User: The target is the Pedobacter protein "Polyketide cyclase / dehydrase and lipid transport".

Target sequence: MKKMMIWAFFLILGVSGGSGAYAQMAAATPIKWDLNKEVSFNMEQYRAWEILNSVDLLKIAANGYVSSIKVSDPAFPVGRDIVFSDGTKRSESITQLEHQHKFMNIAINKASLPKGVTSAEITIFTKSKGDKTNIQWGAVVKGNEEGKKAMISQLTAEFDAYIAGFEKMTKSIPAAKLN

Starting binder: MKELLEALETYLERSKLFLQALADEIEDNGGSDPALIREFEREFQAYQRMRAIYEALKRLYERQ

Structure prediction before any mutation:
Amino acid sequence: MKKMMIWAFFLILGVSGGSGAYAQMAAATPIKWDLNKEVSFNMEQYRAWEILNSVDLLKIAANGYVSSIKVSDPAFPVGRDIVFSDGTKRSESITQLEHQHKFMNIAINKASLPKGVTSAEITIFTKSKGDKTNIQWGAVVKGNEEGKKAMISQLTAEFDAYIAGFEKMTKSIPAAKLN
Amino acid sequence: MKELLEALETYLERSKLFLQALADEIEDNGGSDPALIREFEREFQAYQRMRAIYEALKRLYERQ
């Protein structure tokens, strides 16, 4: 009975709606972001994804906020070690990597979580908008209120640095794309 | 039981991310890619089934 009701629900939505019906279905299962920044950049999606998916290019996009990014384990889930410019360190794992749909999820390793935080995950979506790309940096942080606020503050500074770095790279990329 | 609930939570969270990406792509191409629509519909059905299982198991675990 419930399975048939679910199928009937899909058929009604699929028949009645164009692309808007799927946005409504996805909105029925919303992700509650603790931090969410979405910015449009004058670059193609494949280029944005290439930058996000390369430790060397990502370091450049960090706009001086990151001293080094090193792959610690190339086997999935891919391990990465980050040294920030203030000397702090973080280990993280790419736990979801979708090249076809150009998004990824990153879990901060337990040893790198601040006190009071039980999990912190970063999701990065790229969305093609004509010849531009929207990049969404989202985070879900679990823990006590003090730990969550500290983690969100750290991630906000990190995401703002990536945003600034992507903006700088779009200014230098138009000459490269003419080649 | 705790490990199973955590695994299901991880599955559900990843599925939500996938559904968001698929919905955005479907909207970006005006619903013109039927393979993408089928992919969304399969994932949405799987998500709903697994969420129902998770909620039932969570209630049992909380009664212990």
């Amino acid at each position: 009975m419930k399975k048939m009701m679910i199928w009937a629900f899909f058929l009604i939505l699929g028949v009645s709606g164009g692309s808007g019906a799927y946005a409504q279905m996805a909105a029925a299962t919303p992700i509650k972001w603790d931090l969410n920044k979405e910015v449009s950049f004058n670059m193609e999606q494949y280029r944005a994804w290439e930058i996000l998916n390369s430790v060397d290019l990502l370091k450049i996009a960090a706009n001086g906020y990151v001293s080094s990014i090193k792959v610690s384990d190339p086997a999935f889930p891919v391990g990465r070690d980050i040294v920030f410019s203030d000397g702090t360190k973080r280990s993280e794992s790419i736990t979801q990597l979708e090249h076809q749909h150009k998004f990824m999820n990153i879990a901060i390793n337990k040893a790198s979580l601040p006190k009071g935080v039980t999990s912190a995950e970063i999701t990065i979506f790229t969305k093609s908008k004509g010849d531009k790309t929207n990049i969404q940096w989202g985070a879900v942080v679990k823990g006590n209120e003090e730990g969550k606020k500290a983690m969100i503050s750290q991630l906000t500074a990190e995401f703002d640095a990536y945003i600034a770095g992507f903006e700088k790279m779009t200014k230098s990329i138009p000459a490269a794309k003419l080649n | 039981m705790k490990e199973l609930l955590e695994a299901l939570e991880t599955y559900l969270e990843r599925s939500k991310l996938f559904l968001q990406a698929l919905a955005d792509e479907i909207e970006d191409n005006g619903g013109s890619d039927p393979a993408l629509i089928r992919e969304f519909e399969r994932e949405f059905q799987a998500y709903q089934r697994m969420r129902a299982i998770y909620e039932a198991l969570k209630r049992l675990y909380e009664r212990q």

All structures and binding outcomes here are computed, not measured.

The first candidate is L17A. Binder L17 rests against target I31, W33, N105, T123 and F125. Is the prediction better, worse or a tie?

Expert: Worse, so the starting binder remains the reference. No reliable pose emerges; alanine probably leaves this largely hydrophobic patch underfilled.

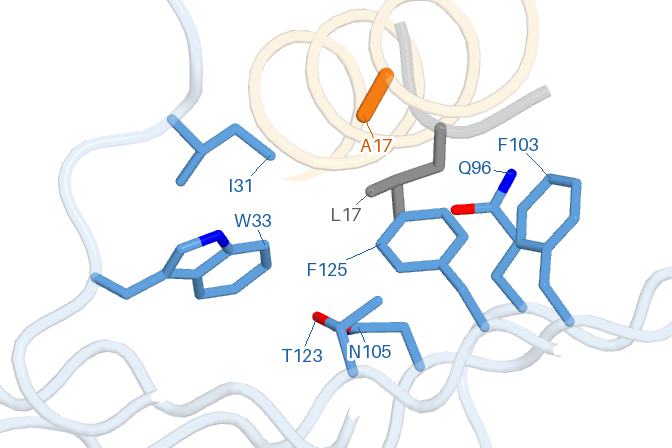
L17A near target I31, W33 and F125, with the old side chain gray, the new one orange and target residues blue. Dashes in these pictures mark polar contacts in a single prediction; the discussion ignores those that don't recur across predictions.

User: In R14N/G31D/Y47L, R14 contacts target T95 and Q96, G31 grazes S19, and Y47 meets T29. Is it predicted to bind better or worse than the reference?

Expert: Far worse, by prediction. Its placement is uncertain, and no single mutation can be blamed.

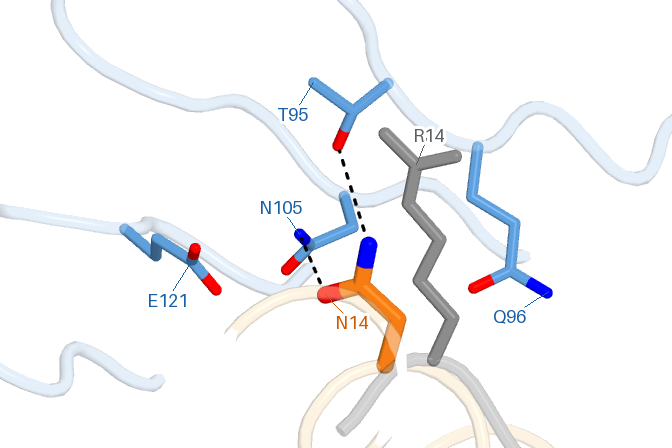
R14N beside target T95, Q96, N105 and E121.

User: True or false: K16Q/A21I/F40Q would cost predicted binding. K16 touches target T29 and I31, A21 touches F103 and F125, and F40 touches Y22 and M25.

Expert: True, predicted binding drops, with no dependable pose. Isoleucine may crowd the target's rings, or glutamine may poorly replace F40's hydrophobic surface.

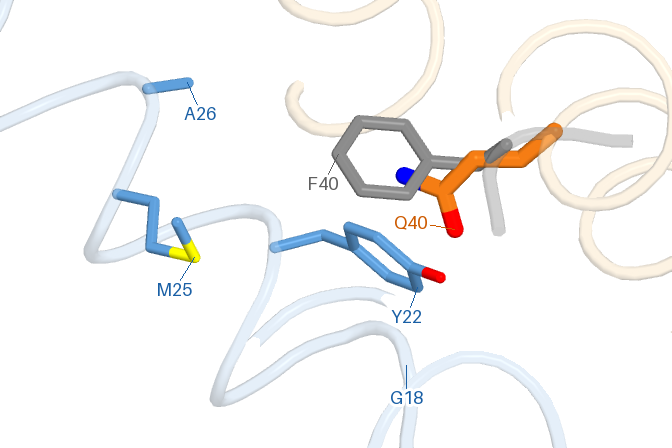
F40Q beside target Y22, M25 and A26.

User: How would you tag A21H/E25F/F44L? A21 faces those same rings, E25 hydrogen-bonds to target H101, and F44 touches M25.

Expert: Worse in the model, and not convincingly docked. Phenylalanine cannot make E25's hydrogen bond, though the other mutations may matter too.

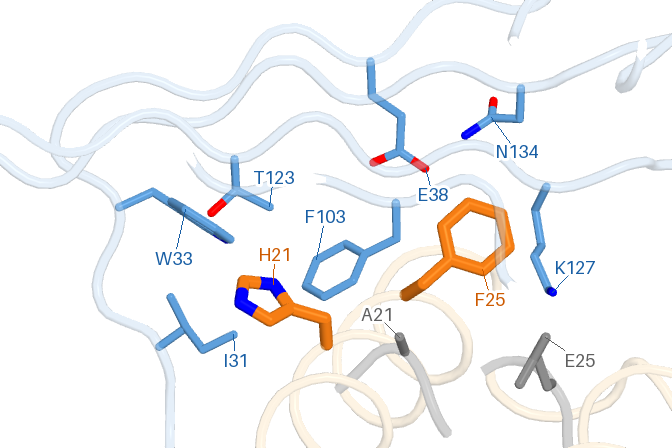
A21H/E25F with target I31, W33, F103 and K127.

User: Is L17T/E41V/Q45K expected to bind better or worse? L17 occupies its hydrophobic patch, E41 touches target F10 and hydrogen-bonds to Y22, and Q45 has no lasting partner.

Expert: Predicted binding is far worse, again without a trustworthy pose. Shrinking L17 may hurt as before, and valine cannot keep E41's bond.

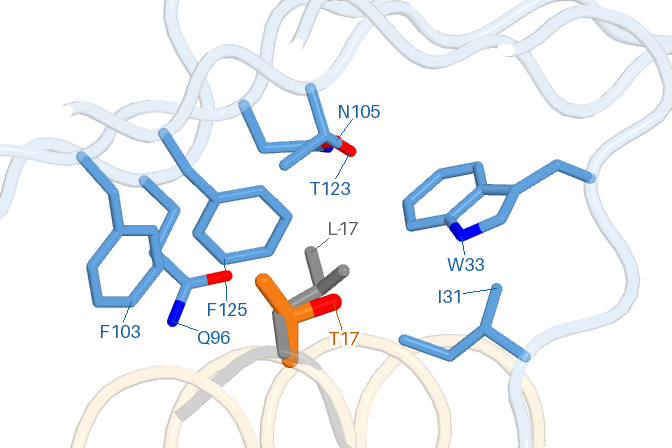
L17T laid onto the earlier pose, near target I31, W33 and F125.

User: True or false: A23K would weaken modelled binding. Binder A23 only brushes target Y22, A23 and A26.

Expert: False; it gains greatly in predicted binding and becomes the reference. Lysine hydrogen-bonds to target T29 and the backbones of A26 and T29. The pose shifts, and binder K16 bonds to P30's backbone. A long hydrogen-bond donor apparently secures a loop that alanine can hardly reach.

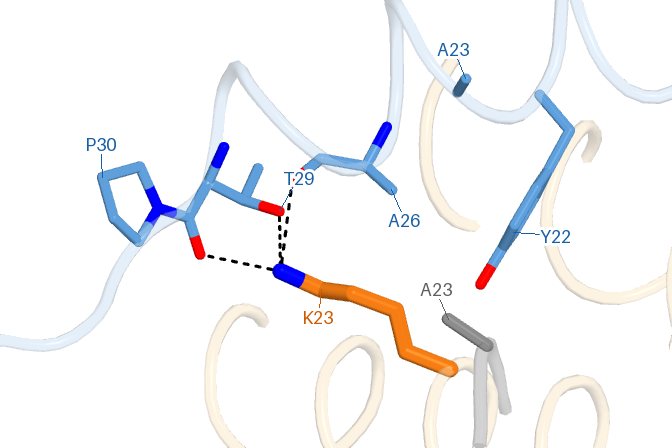
A23K beside target A26, T29 and P30.

User: Better, worse or tie for K16Q/L22E/K23R? K16 touches target T29, P30 and I31, L22 skims H101, and K23 holds A26 and T29.

Expert: Far worse, as modelled. In a shifted pose, Q16 bonds to target T29's backbone and E22 meets H101, but R23 merely grazes M25. Losing K23's bonds may contribute, as may losing binder D28's salt bridge to target K129.

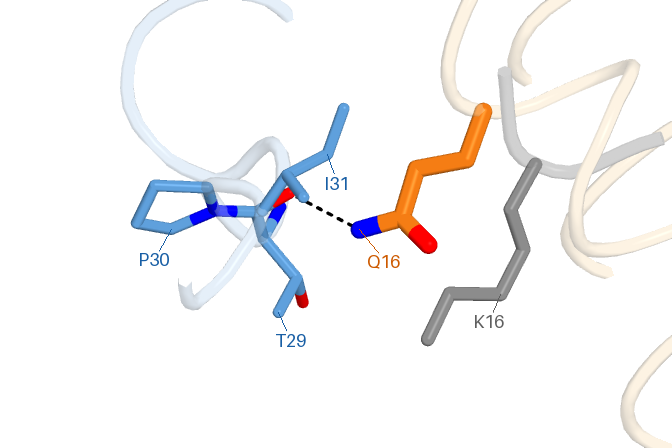
K16Q beside target T29, P30 and I31.

User: Is E13L/F40Y/Q48E predicted to bind better or worse? E13 pairs with target K142 but sits near the like-charged E121. F40 contacts Y22, M25 and A26, while Q48 has no regular contact.

Expert: Better than the reference, by prediction, so all three carry forward. The pose shifts: L13 lies against target E121 and V140, binder E9 takes over the K142 salt bridge, and Y40 bonds to A26's backbone. E48 stays free. Relieved repulsion and the added hydroxyl are plausible reasons, though neither is isolated.

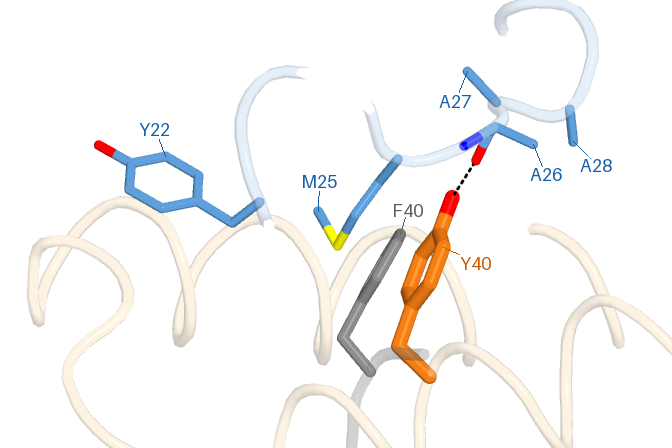
F40Y beside target Y22, M25 and A26.

User: True or false: T10I/L17A/K23R would cost computed binding. T10 grazes target E121, L17 covers the I31 and F125 patch, and K23 now only skims M25.

Expert: False; predicted binding improves, making this the reference. I10 rests on target E121, A17 meets F103 and T123, and R23 bonds to M25's backbone. L17A hurts alone in the starting binder, but here L13 reaches target I31, perhaps compensating. The gain belongs to the combination.

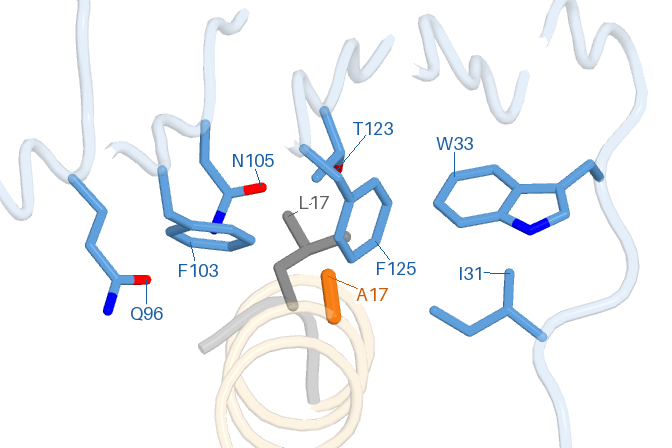
L17A among target I31, F103, T123 and F125.

User: What tag does I10K get? I10 leans on target E121.

Expert: Worse, the prediction says. Despite its opposite charge, lysine only brushes target E121 and S119, while binder A17 loses F103 and T123. Snug packing seems to matter more here than charge.

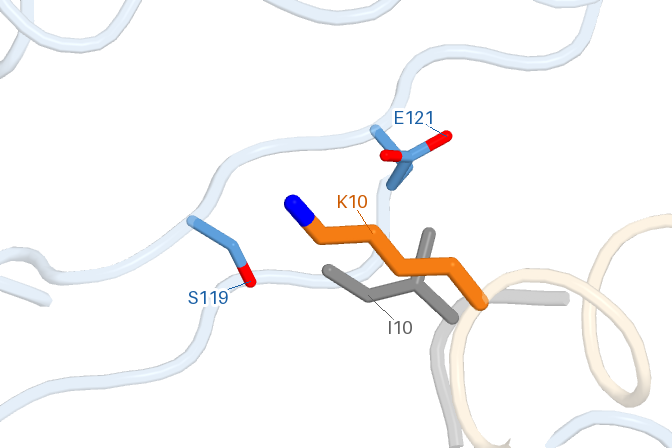
I10K beside target S119 and E121.

User: Would R23K/G31F/Q45E be expected to bind better or worse? R23 bonds to target M25's backbone, G31 grazes Y22, and Q45 touches M5.

Expert: Worse than the reference in the model. F31 reaches target Y22 and M25, and E45 skims Q24, but the pose shifts and both K23 and Y40 lack backbone bonds. The added bulk may dislodge the loop.

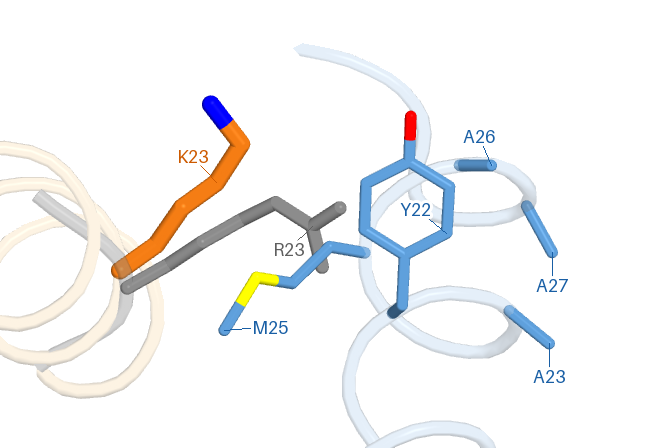
R23K beside target Y22, M25 and A26.

User: True or false: D24G/L36T/R49E would reduce predicted binding. D24 contacts target K127, L36 brushes H101, and R49 has no stable partner.

Expert: False; predicted binding is retained, and the reference stays. G24 and T36 make only glancing contacts, and E49 remains free. These positions look peripheral.

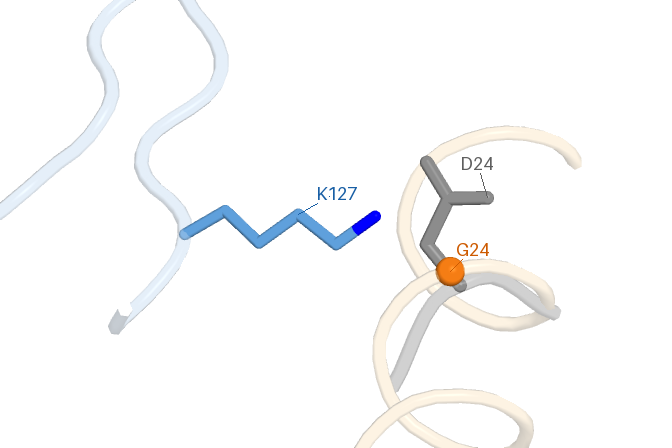
D24G beside target K127.

User: Better, worse or tie for R14Y? R14 touches target T95, bonds to N105 through the backbone, and forms a salt bridge with E121.

Expert: Far worse by prediction, with no credible pose. Tyrosine cannot supply the salt bridge, and its rigid ring may fit poorly where arginine bends.

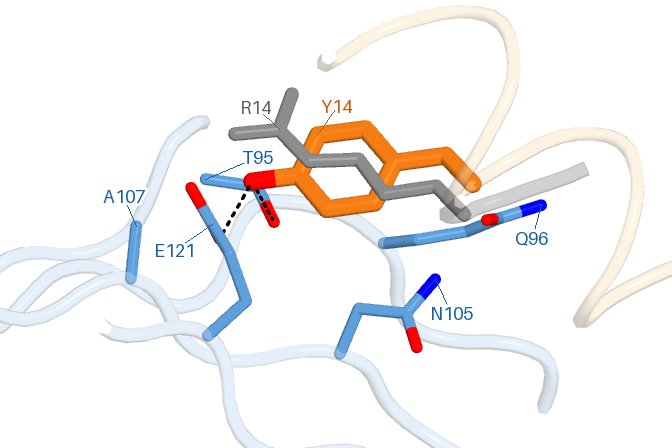
R14Y among target T95, N105 and E121.

User: Is Q45R predicted to bind better or worse? Q45 lies against target M5.

Expert: Neither; it is predicted about the same, leaving the reference unchanged. Arginine finds no lasting partner, suggesting the M5 contact contributes little.

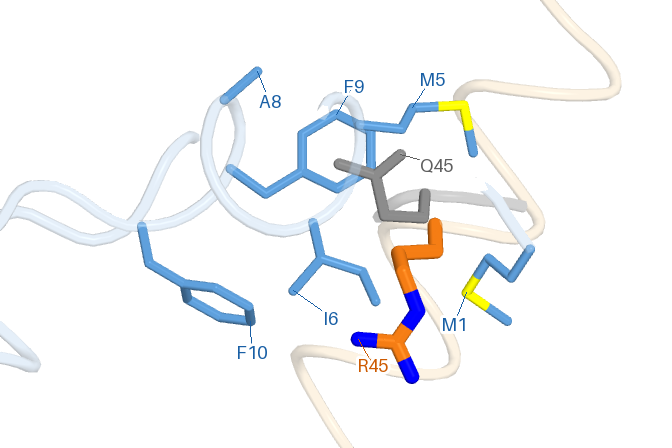
Q45R near target M5 and F9.

User: True or false: R14L/K16L/E41D would cost modelled binding. R14 pairs with target E121, K16 bonds to T29 and touches A28 and I31, and E41 meets F9.

Expert: True, predicted binding falls. L14 contacts target Q96 and N105, L16 keeps only I31, and D41 loses contact. Hydrophobic packing probably cannot replace the salt bridge and loop bonds.

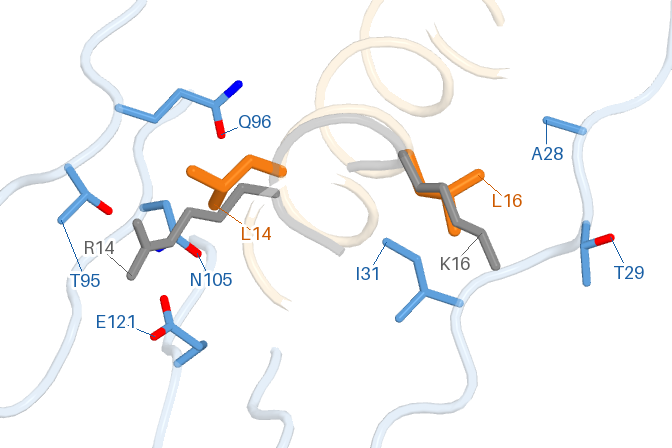
R14L/K16L near target T29, I31, N105 and E121.

User: How would you tag L13E/R14N/F18Y? L13 touches target I31, E121 and V140, R14 holds N105 and E121, and F18 contacts Q96, E98, H101 and F103.

Expert: Far worse, as computed. The binder docks differently, with N14 at target K171, Y18 against I60, M169 and K171, and E13 unpartnered. Restoring an acid while removing arginine may make the E121 site unwelcoming.

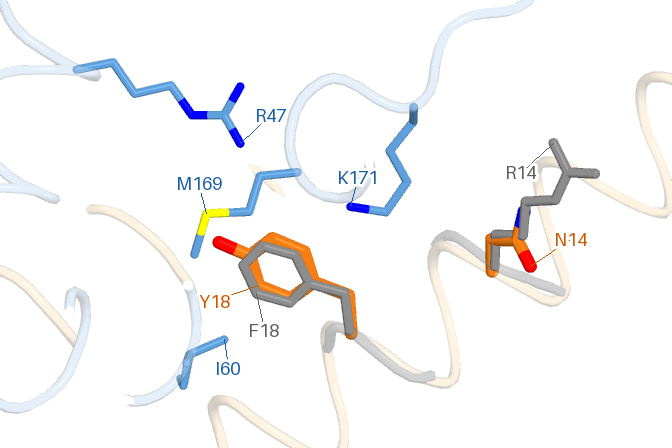
F18Y and R14N near target I60, M169 and K171, with the old binder laid onto the new pose.

User: Which design is best overall?

Expert: The T10I/L17A/K23R candidate, which also inherits E13L/F40Y/Q48E. It has a confident modelled interface and far better predicted binding than the start.

Final binder: MKELLEALEIYLLRSKAFLQALRDEIEDNGGSDPALIREYEREFQAYERMRAIYEALKRLYERQ

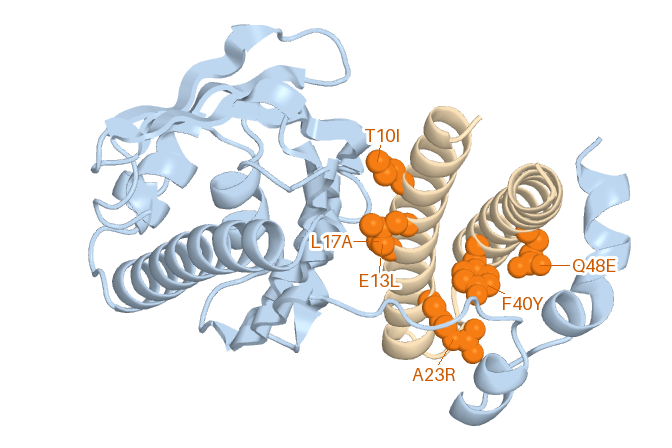
The final complex, with the target pale blue, the binder pale orange and side chains differing from the start as orange spheres.

User: What does this target want from a binder?

Expert: The predictions favor a first helix that covers the target's strands. Around target E121, that means hydrophobic I10 and L13 with positively charged R14, while binder E9 pairs with target K142. Binder F18 and the small A21 meet target F103, and E25 bonds to H101. Alanine at 17 is favored only alongside the other mutations.

The target loop from M25 to T29 appears to want hydrogen-bond donors: binder K16, Y40 and a long basic residue at 23, with lysine or arginine depending on the surrounding design.

The predictions argue against replacing R14 or putting lysine at 10. Less certainly, since these mutations come in groups, they disfavor an acid at 13, bulk at 21 or 31, and losing K16. Binder positions 24, 36, 45 and 49 look more tolerant.